Target: the DNA starvation/stationary phase protection protein Dps, from Planctomycetota.

Target sequence: MSWKRDILKTAARDKVVKALQPVLCDMLDLSMQLKQAHWCVKGMGFLTLHEQLDDIVATTRNASDEIAERIVVLGVAPQGHCQTVAADTRLDQYADKFVDVEKTYTLVADRLDKTITGIRSAIEVVGAPDPITEDLLIGVSADLEKHLWMVQAHEGEAR

Starting binder sequence: SDPEEEFREWQREFVERRIKIKARIIAQHAAEGGDPDDQARMESIHRAAVAAYEADDLDRAEALLKELYRVIVS

Co-folded model of the target and the binder:
Amino acid sequence: MSWKRDILKTAARDKVVKALQPVLCDMLDLSMQLKQAHWCVKGMGFLTLHEQLDDIVATTRNASDEIAERIVVLGVAPQGHCQTVAADTRLDQYADKFVDVEKTYTLVADRLDKTITGIRSAIEVVGAPDPITEDLLIGVSADLEKHLWMVQAHEGEAR
Amino acid sequence: SDPEEEFREWQREFVERRIKIKARIIAQHAAEGGDPDDQARMESIHRAAVAAYEADDLDRAEALLKELYRVIVS
């Protein structure tokens, strides 16, 4: 326990929070879309992907909590309302019907990739003003990129 | 190319980067007169993460870096 005062000057804080809030929205949407995929995957081999999706959901939810708590520590109320997420997410809407295993892998990989791209952009912004937030986001990106590689390798697609 | 080897090289780069960032954070804590018990705890976990990295035990290095992050922000 070493941080008992304003952690960052106002300008640095605002820059970091401005980078984090969109990532939070993407992460919250991702967790919901991965559950949608978990419910709607069908076909031969669906059980393995059905369970894998819950593992990814767990990673995503833990990461979103860490990101939100970092915003809180910096002195700003994070915005996680479903209305805010719906308005601000950078992810495309997930399919609204049952989806076979092969297509599910593709849709999930696309959304993981989009989320990771947003996280990597945020890393570039936060690194100078806040190494602790940079470290957090690098860890989150690492966890999601590991899932992405497993998803892509399972489908046999390049990437 | 071999996707698993590409992943492991990627993993190695991320672990190395996190080791360096945490070294800076830990050094800043000492420079600002941070609590010596907290300092010793952070340094101990960081050394273990570096040792795991040097042994190419990247999964263990990642686990230790996650533990260290929680100590830093607690």

All structures and binding changes here are computed by a model, and none is measured.

## Variant 1: E62H

Is E62H affinity-enhancing, affinity-reducing or affinity-neutral?

Prediction: Affinity-neutral. Glu62, on the binder's third helix, only grazes the target's Lys146. Histidine makes a hydrogen bond to the target's Asp143, but the binder's Trp10 loses contact with target Ala142, which may offset it. The starting design remains the current lead.

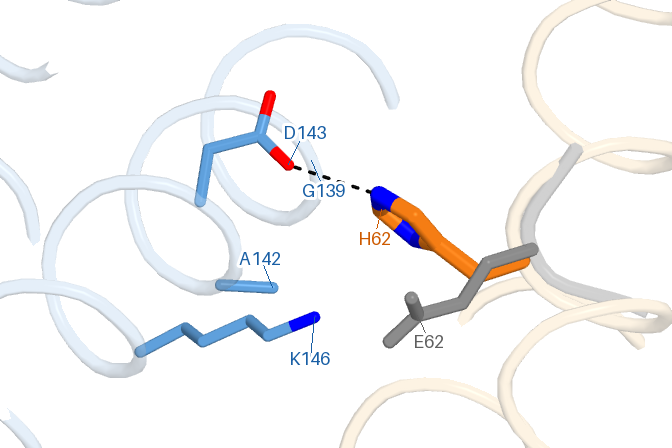
E62H near target Gly139, Ala142, Asp143 and Lys146, with the old side chain gray, the new one orange and target residues blue. Dashes in these pictures mark polar contacts in a single prediction; only those that persist from model to model count as bonds in the text.

## Variant 2: F7D

Is F7D predicted to strengthen or weaken binding?

Prediction: Weaken it greatly. Phe7, early in the binder's first helix, rests against the target's Lys146 and Trp149. With aspartate, the model cannot place the binder reliably. A short, charged side chain is probably a poor match for the flat ring of Trp149. Phe7 stays.

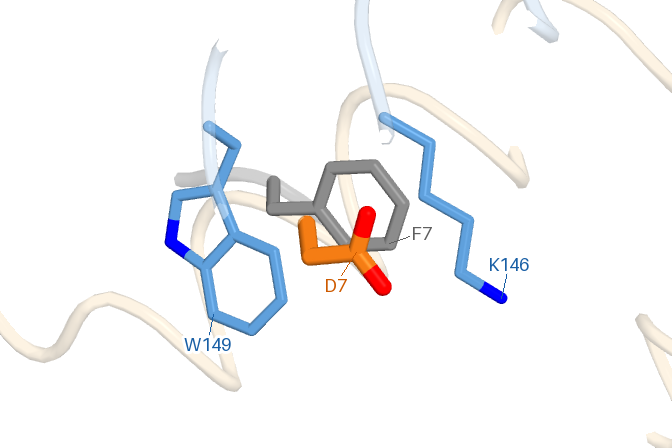
F7D beside target Lys146 and Trp149.

## Variant 3: R18N

Does R18N help or hurt binding?

Prediction: It hurts. Arg18, midway along the first helix, forms a salt bridge with the target's Asp135 and lies across Ile138 and Gly139. Asparagine hydrogen-bonds to Asp135 but has neither the charge nor the reach of arginine. The binder's Arg17 and Ile21 also lose some packing. The lead is unchanged.

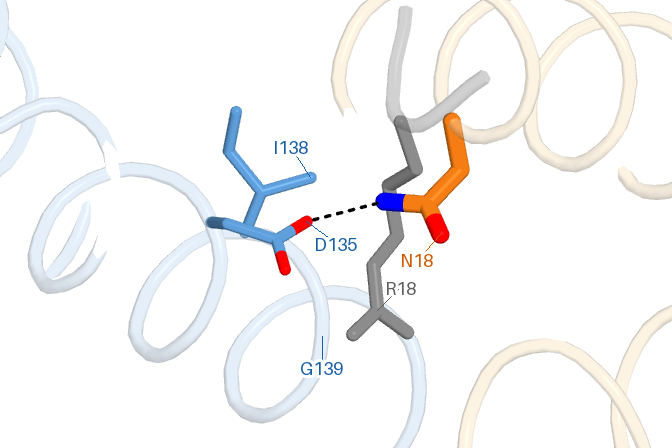
R18N with target Asp135, Ile138 and Gly139.

## Variant 4: I25M+E32M

I25M+E32M: good idea or bad idea for binding?

Prediction: Bad idea; binding drops. Both isoleucine and methionine at position 25 touch the target's Pro131 and Ile132, while position 32, further along the first helix, makes no lasting contact either way. Elsewhere, the start of that helix gains contacts and the binder's Ile72 loses target Ile132. These shifts give no clear cause, and the pair is dropped.

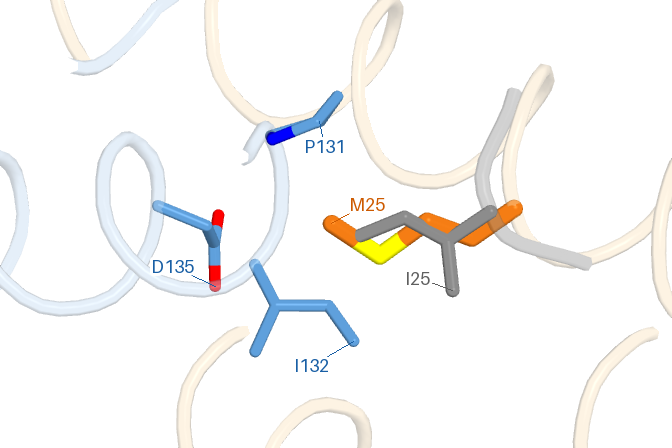
I25M with target Pro131, Ile132 and Asp135.

## Variant 5: R18E

Which category fits R18E: affinity-enhancing, affinity-reducing or affinity-neutral?

Prediction: Strongly affinity-reducing. No dependable bound arrangement emerges. Glutamate puts a negative charge where Arg18 pairs with the target's Asp135, so repulsion is a likely reason that it fares worse than neutral asparagine. Arg18 stays.

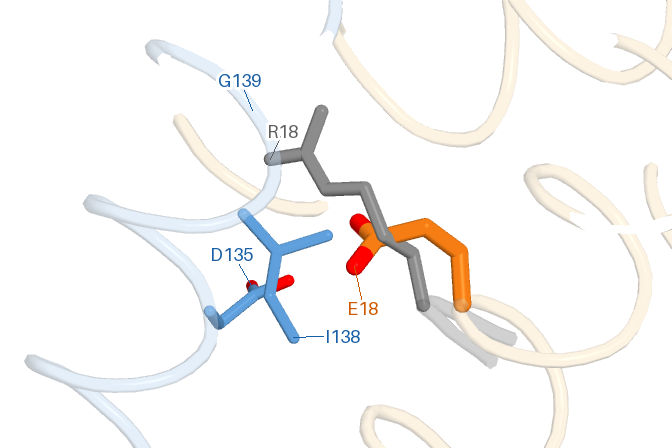
R18E near target Asp135, Ile138 and Gly139.

## Variant 6: R17Q+S74T

Should R17Q+S74T strengthen or weaken binding?

Prediction: Neither; binding stays about the same. Glutamine gives up the salt bridge from the binder's Arg17 to the target's Glu134 but still leans on target Ile138. Position 74, at the binder's C-terminus, has no stable contact before or after. This salt bridge seems more dispensable than that of Arg18. The lead stands.

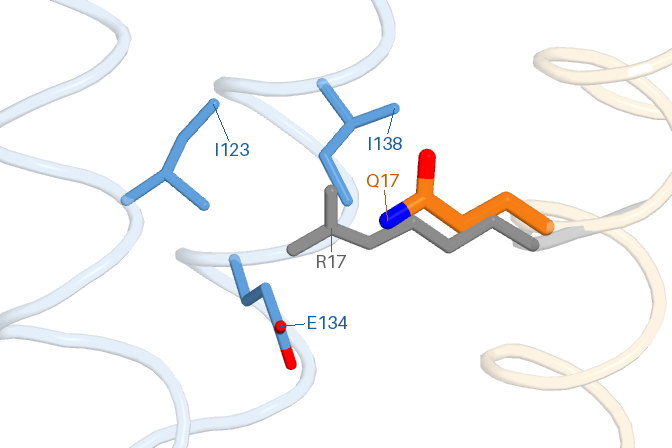
R17Q with target Ile123, Glu134 and Ile138.

## Variant 7: F7Q

Is binding helped or hurt by F7Q?

Prediction: Hurt. Glutamine still touches the target's Trp149 but loses Lys146, and the binder's Trp10 no longer hydrogen-bonds to target Glu145. A new backbone hydrogen bond from the binder's Pro3 to Trp149 evidently does not compensate. Glutamine is less damaging than aspartate, but probably covers less of this patch than phenylalanine, which is retained.

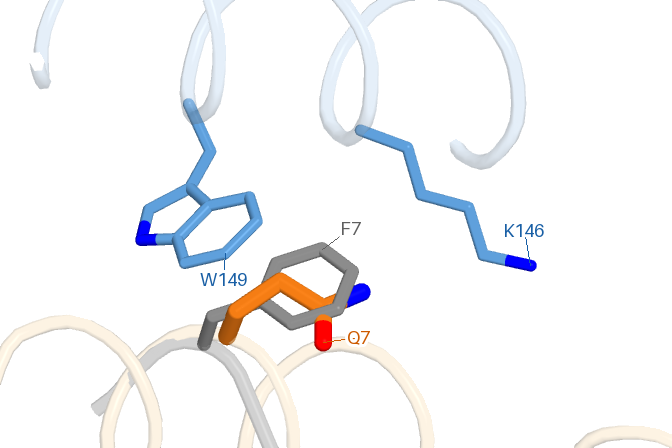
F7Q beside target Lys146 and Trp149.

## Variant 8: F7W+I21V

Is F7W+I21V a good or a bad idea for binding?

Prediction: Good idea; affinity rises. Tryptophan keeps the contacts with the target's Lys146 and Trp149 and offers them a broader ring. The smaller Val21 still meets target Glu134 and Asp135, though not Pro131, and the binder's Phe14 gains target Ser141. Neither substitution is tested alone, so the credit belongs to the pair. This variant becomes the current lead.

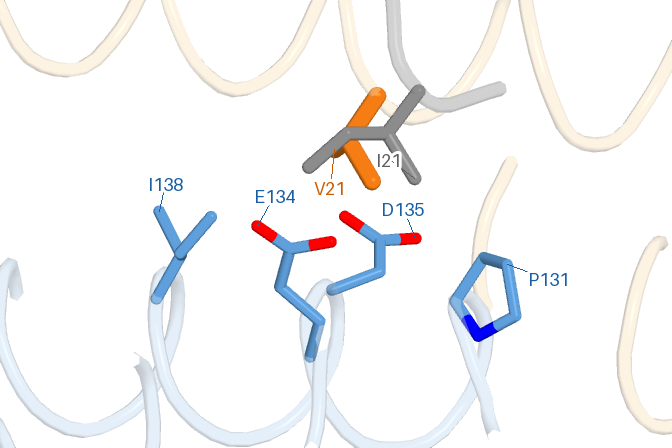
I21V with target Pro131, Glu134, Asp135 and Ile138.

## Variant 9: K22Q

Does K22Q count as affinity-enhancing, affinity-reducing or affinity-neutral?

Prediction: Strongly affinity-enhancing. Lys22, a helical turn beyond Arg18, forms a salt bridge with the target's Asp135. Glutamine stays against that residue and hydrogen-bonds to it instead, while Arg18 regains a contact with target Gly139. Since Arg18 already pairs with Asp135, a neutral partner may fit better than another positive charge. K22Q joins the lead.

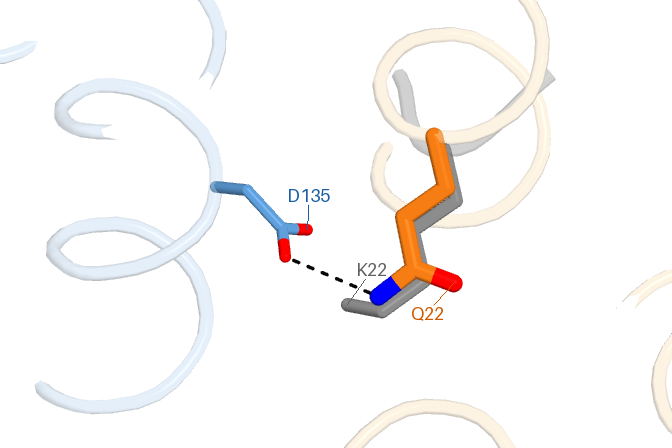
K22Q and target Asp135.

## Variant 10: F14M+Y69A

Will F14M+Y69A make binding stronger or weaker?

Prediction: Neither, with little change overall. Phe14 covers the target's Ser141, Ala142 and Glu145, whereas methionine keeps only Ala142. On the third helix, alanine loses the contact of Tyr69 with target Leu136 and merely brushes Asp135. New contacts, including a salt bridge from the binder's Glu62 to target Lys146, may balance these losses. Neither substitution is kept.

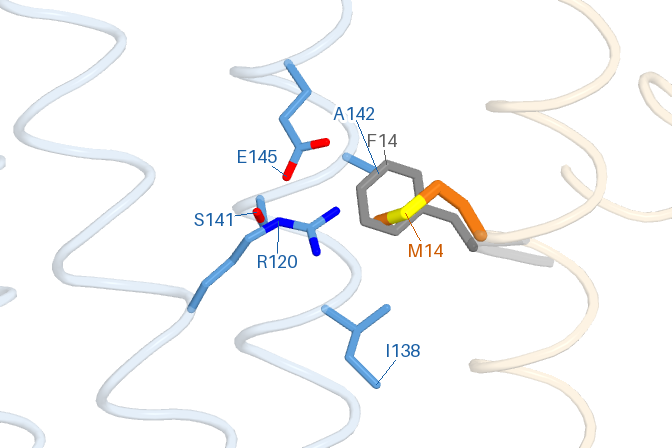
F14M among target Arg120, Ile138, Ser141, Ala142 and Glu145.

## Variant 11: R17F+E62N

Would R17F+E62N help binding or hurt it?

Prediction: It hurts. In the current lead, the binder's Arg17 sits near the target's Arg120, and its Glu62 near target Asp143. The variant removes both like-charge pairings. Phe17 also adds target Ile123 to the existing Ile138 contact, while Asn62 finds no steady partner. These changes look favorable, so the contacts do not explain the decline. The lead is unchanged.

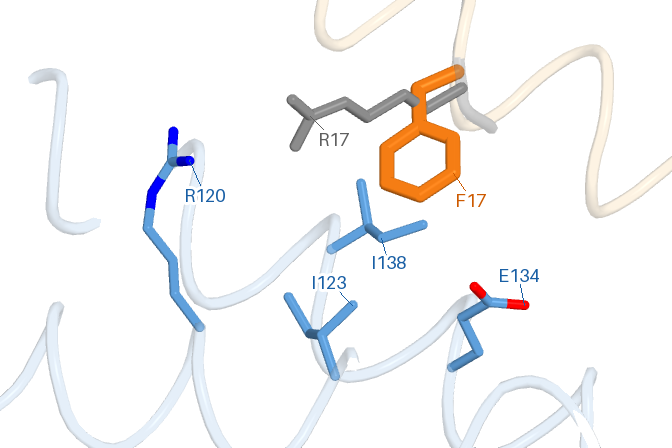
R17F with target Arg120, Ile123, Glu134 and Ile138.

## Variant 12: W7Y+Y69V

W7Y+Y69V: a good move for binding, or a bad one?

Prediction: A bad one; binding falls sharply. Tyr7 still meets the target's Lys146 and Trp149, and Val69 still meets Leu136, so the contacts offer little explanation. Because alanine at position 69 is tolerated alongside F14M, suspicion leans toward the loss of the broad Trp7 ring, but this pair cannot establish that. Both are discarded.

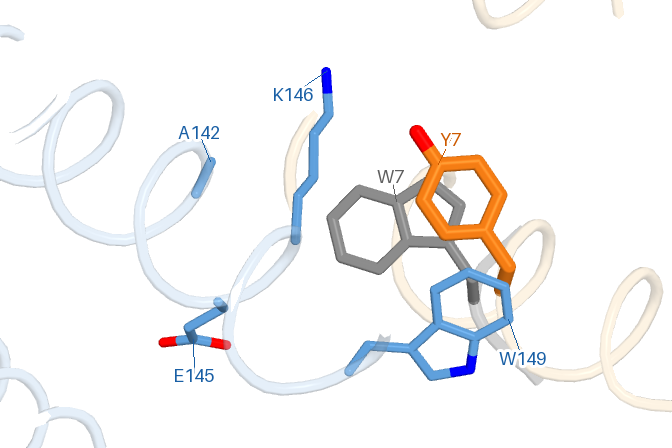
W7Y with target Ala142, Glu145, Lys146 and Trp149.

## Variant 13: E4R+I25A

Where does E4R+I25A belong: affinity-enhancing, affinity-reducing or affinity-neutral?

Prediction: Strongly affinity-reducing. The binder's Glu4 only skims the target's Trp149, and arginine makes no lasting contact. Ile25 covers the nonpolar target residues Pro131 and Ile132, whereas alanine scarcely reaches Ile132. Lost hydrophobic packing is the likelier cause, although E4R may contribute. The lead stands.

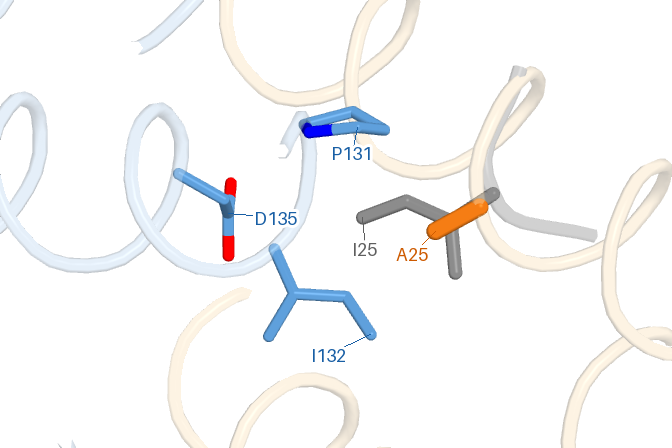
I25A near target Pro131, Ile132 and Asp135.

## Variant 14: V21A+E62L

Is V21A+E62L expected to strengthen or weaken binding?

Prediction: Weaken it greatly. In the current lead, Val21 nestles against the target's Pro131, Glu134 and Asp135, but alanine reaches only Asp135. Leu62 removes the like-charge pairing with target Asp143 without gaining a partner. Alanine may be too small to fill its site, though the two effects cannot be separated. Neither is carried forward.

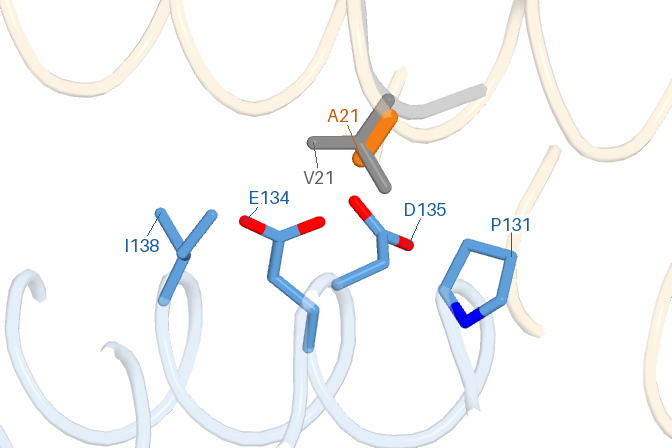
V21A with target Pro131, Glu134, Asp135 and Ile138.

## Variant 15: F14E+R18H

Does F14E+R18H hurt or help binding?

Prediction: It hurts badly. Glu14 gains a salt bridge to the target's Arg120, but gives up the packing of Phe14 and lands near the like-charged target Glu145. His18 keeps target Ile138 and hydrogen-bonds to Asp135, yet the salt bridge of Arg18 is gone. Either change could be costly, and the second echoes R18N. The lead is unchanged.

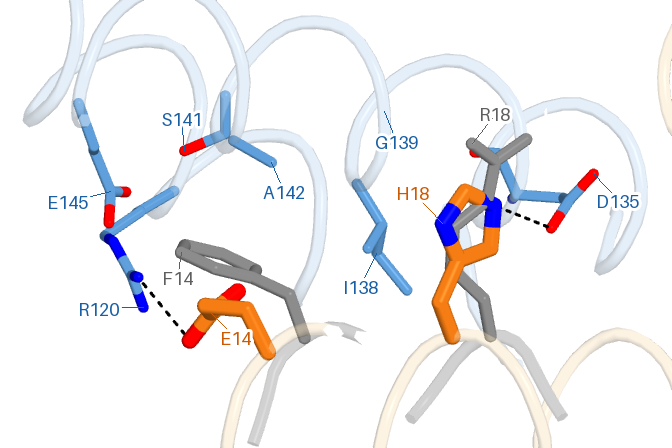
F14E+R18H with target Arg120, Asp135, Ile138, Gly139, Ser141, Ala142 and Glu145.

## Variant 16: V21E+R24Q

Good idea or bad idea for binding: V21E+R24Q?

Prediction: Bad idea; binding drops steeply. Glu21 replaces the snug fit of valine with a negative charge next to the target's Glu134. Gln24 loses the salt bridge that the binder's Arg24 makes with that same residue. Together they probably turn attraction at this acidic spot into repulsion. Both are dropped.

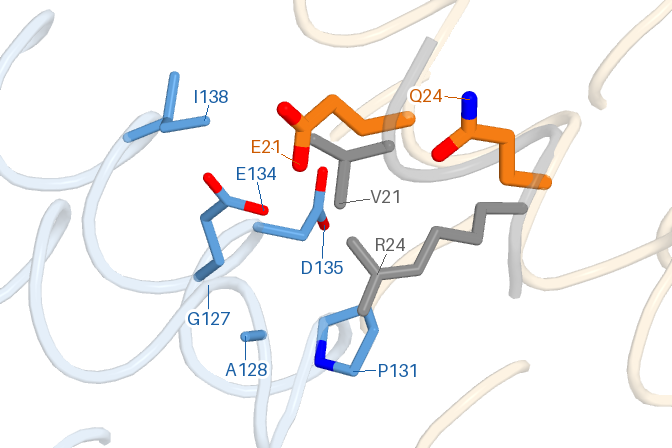
V21E+R24Q with target Gly127, Ala128, Pro131, Glu134, Asp135 and Ile138.

## Variant 17: W10I+F14L

Is W10I+F14L affinity-enhancing, affinity-reducing or affinity-neutral?

Prediction: Affinity-enhancing. In the current lead, Trp10 makes only glancing contact with the target's Trp149, whereas isoleucine settles against target Glu145. Leu14 trades target Ser141 and Glu145 for Ile138 and keeps Ala142. Salt bridges also appear from the binder's Glu13 to target Arg120 and from its Arg17 to target Glu124. The smaller side chains may together let the helix seat better. This variant becomes the lead.

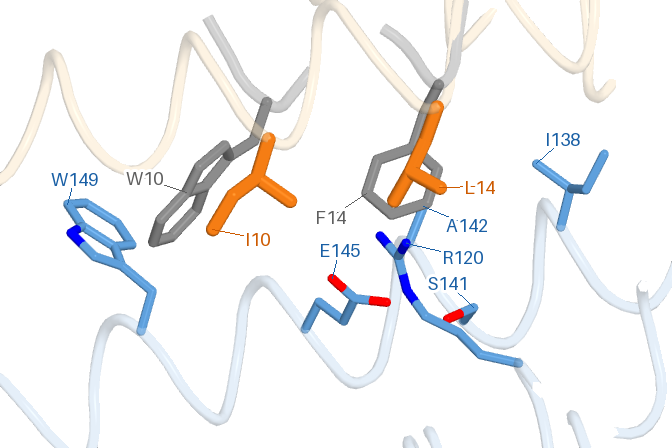
W10I+F14L with target Arg120, Ile138, Ser141, Ala142, Glu145 and Trp149.

## What the predictions favor

The best design overall carries F7W+W10I+F14L+I21V+K22Q. It is predicted to bind far better than the starting design, and its interface is modelled with confidence.

Final binder sequence: SDPEEEWREIQRELVERRIKVQARIIAQHAAEGGDPDDQARMESIHRAAVAAYEADDLDRAEALLKELYRVIVS

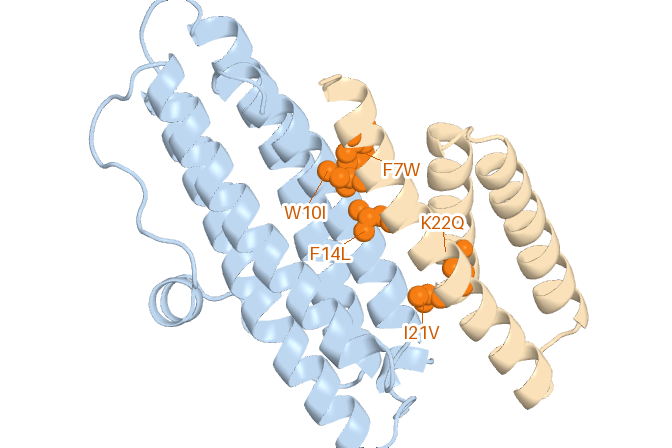
The final complex, with the target pale blue, the binder pale orange and the side chains that differ from the start as orange spheres.

The binder's first helix carries most of the interface. Near the target's Lys146 and Trp149, the predictions favor a broad aromatic side chain at position 7, with tryptophan in the best design. Along target Ile138, Ala142 and Glu145, they favor medium-sized nonpolar residues, Ile10 and Leu14, taken together. Further along, branched Val21 and Ile25 cover the region around target Pro131 and Ile132.

The clearest polar preference is at the target's Asp135, where the model favors positively charged Arg18 with neutral Gln22. The binder's Glu13, Arg17, Arg24 and Lys66 add salt bridges to target Arg120, Glu124, Glu134 and Asp143, respectively, although none is tested alone. On the third helix, Tyr69 and Ile72 add contact with target Leu136 and Ile132.

The predictions argue against aspartate or glutamine at position 7 and against giving up Arg18. On the less certain evidence of paired substitutions, they also disfavor tyrosine at 7, glutamate at 14 or 21, and alanine at 21 or 25.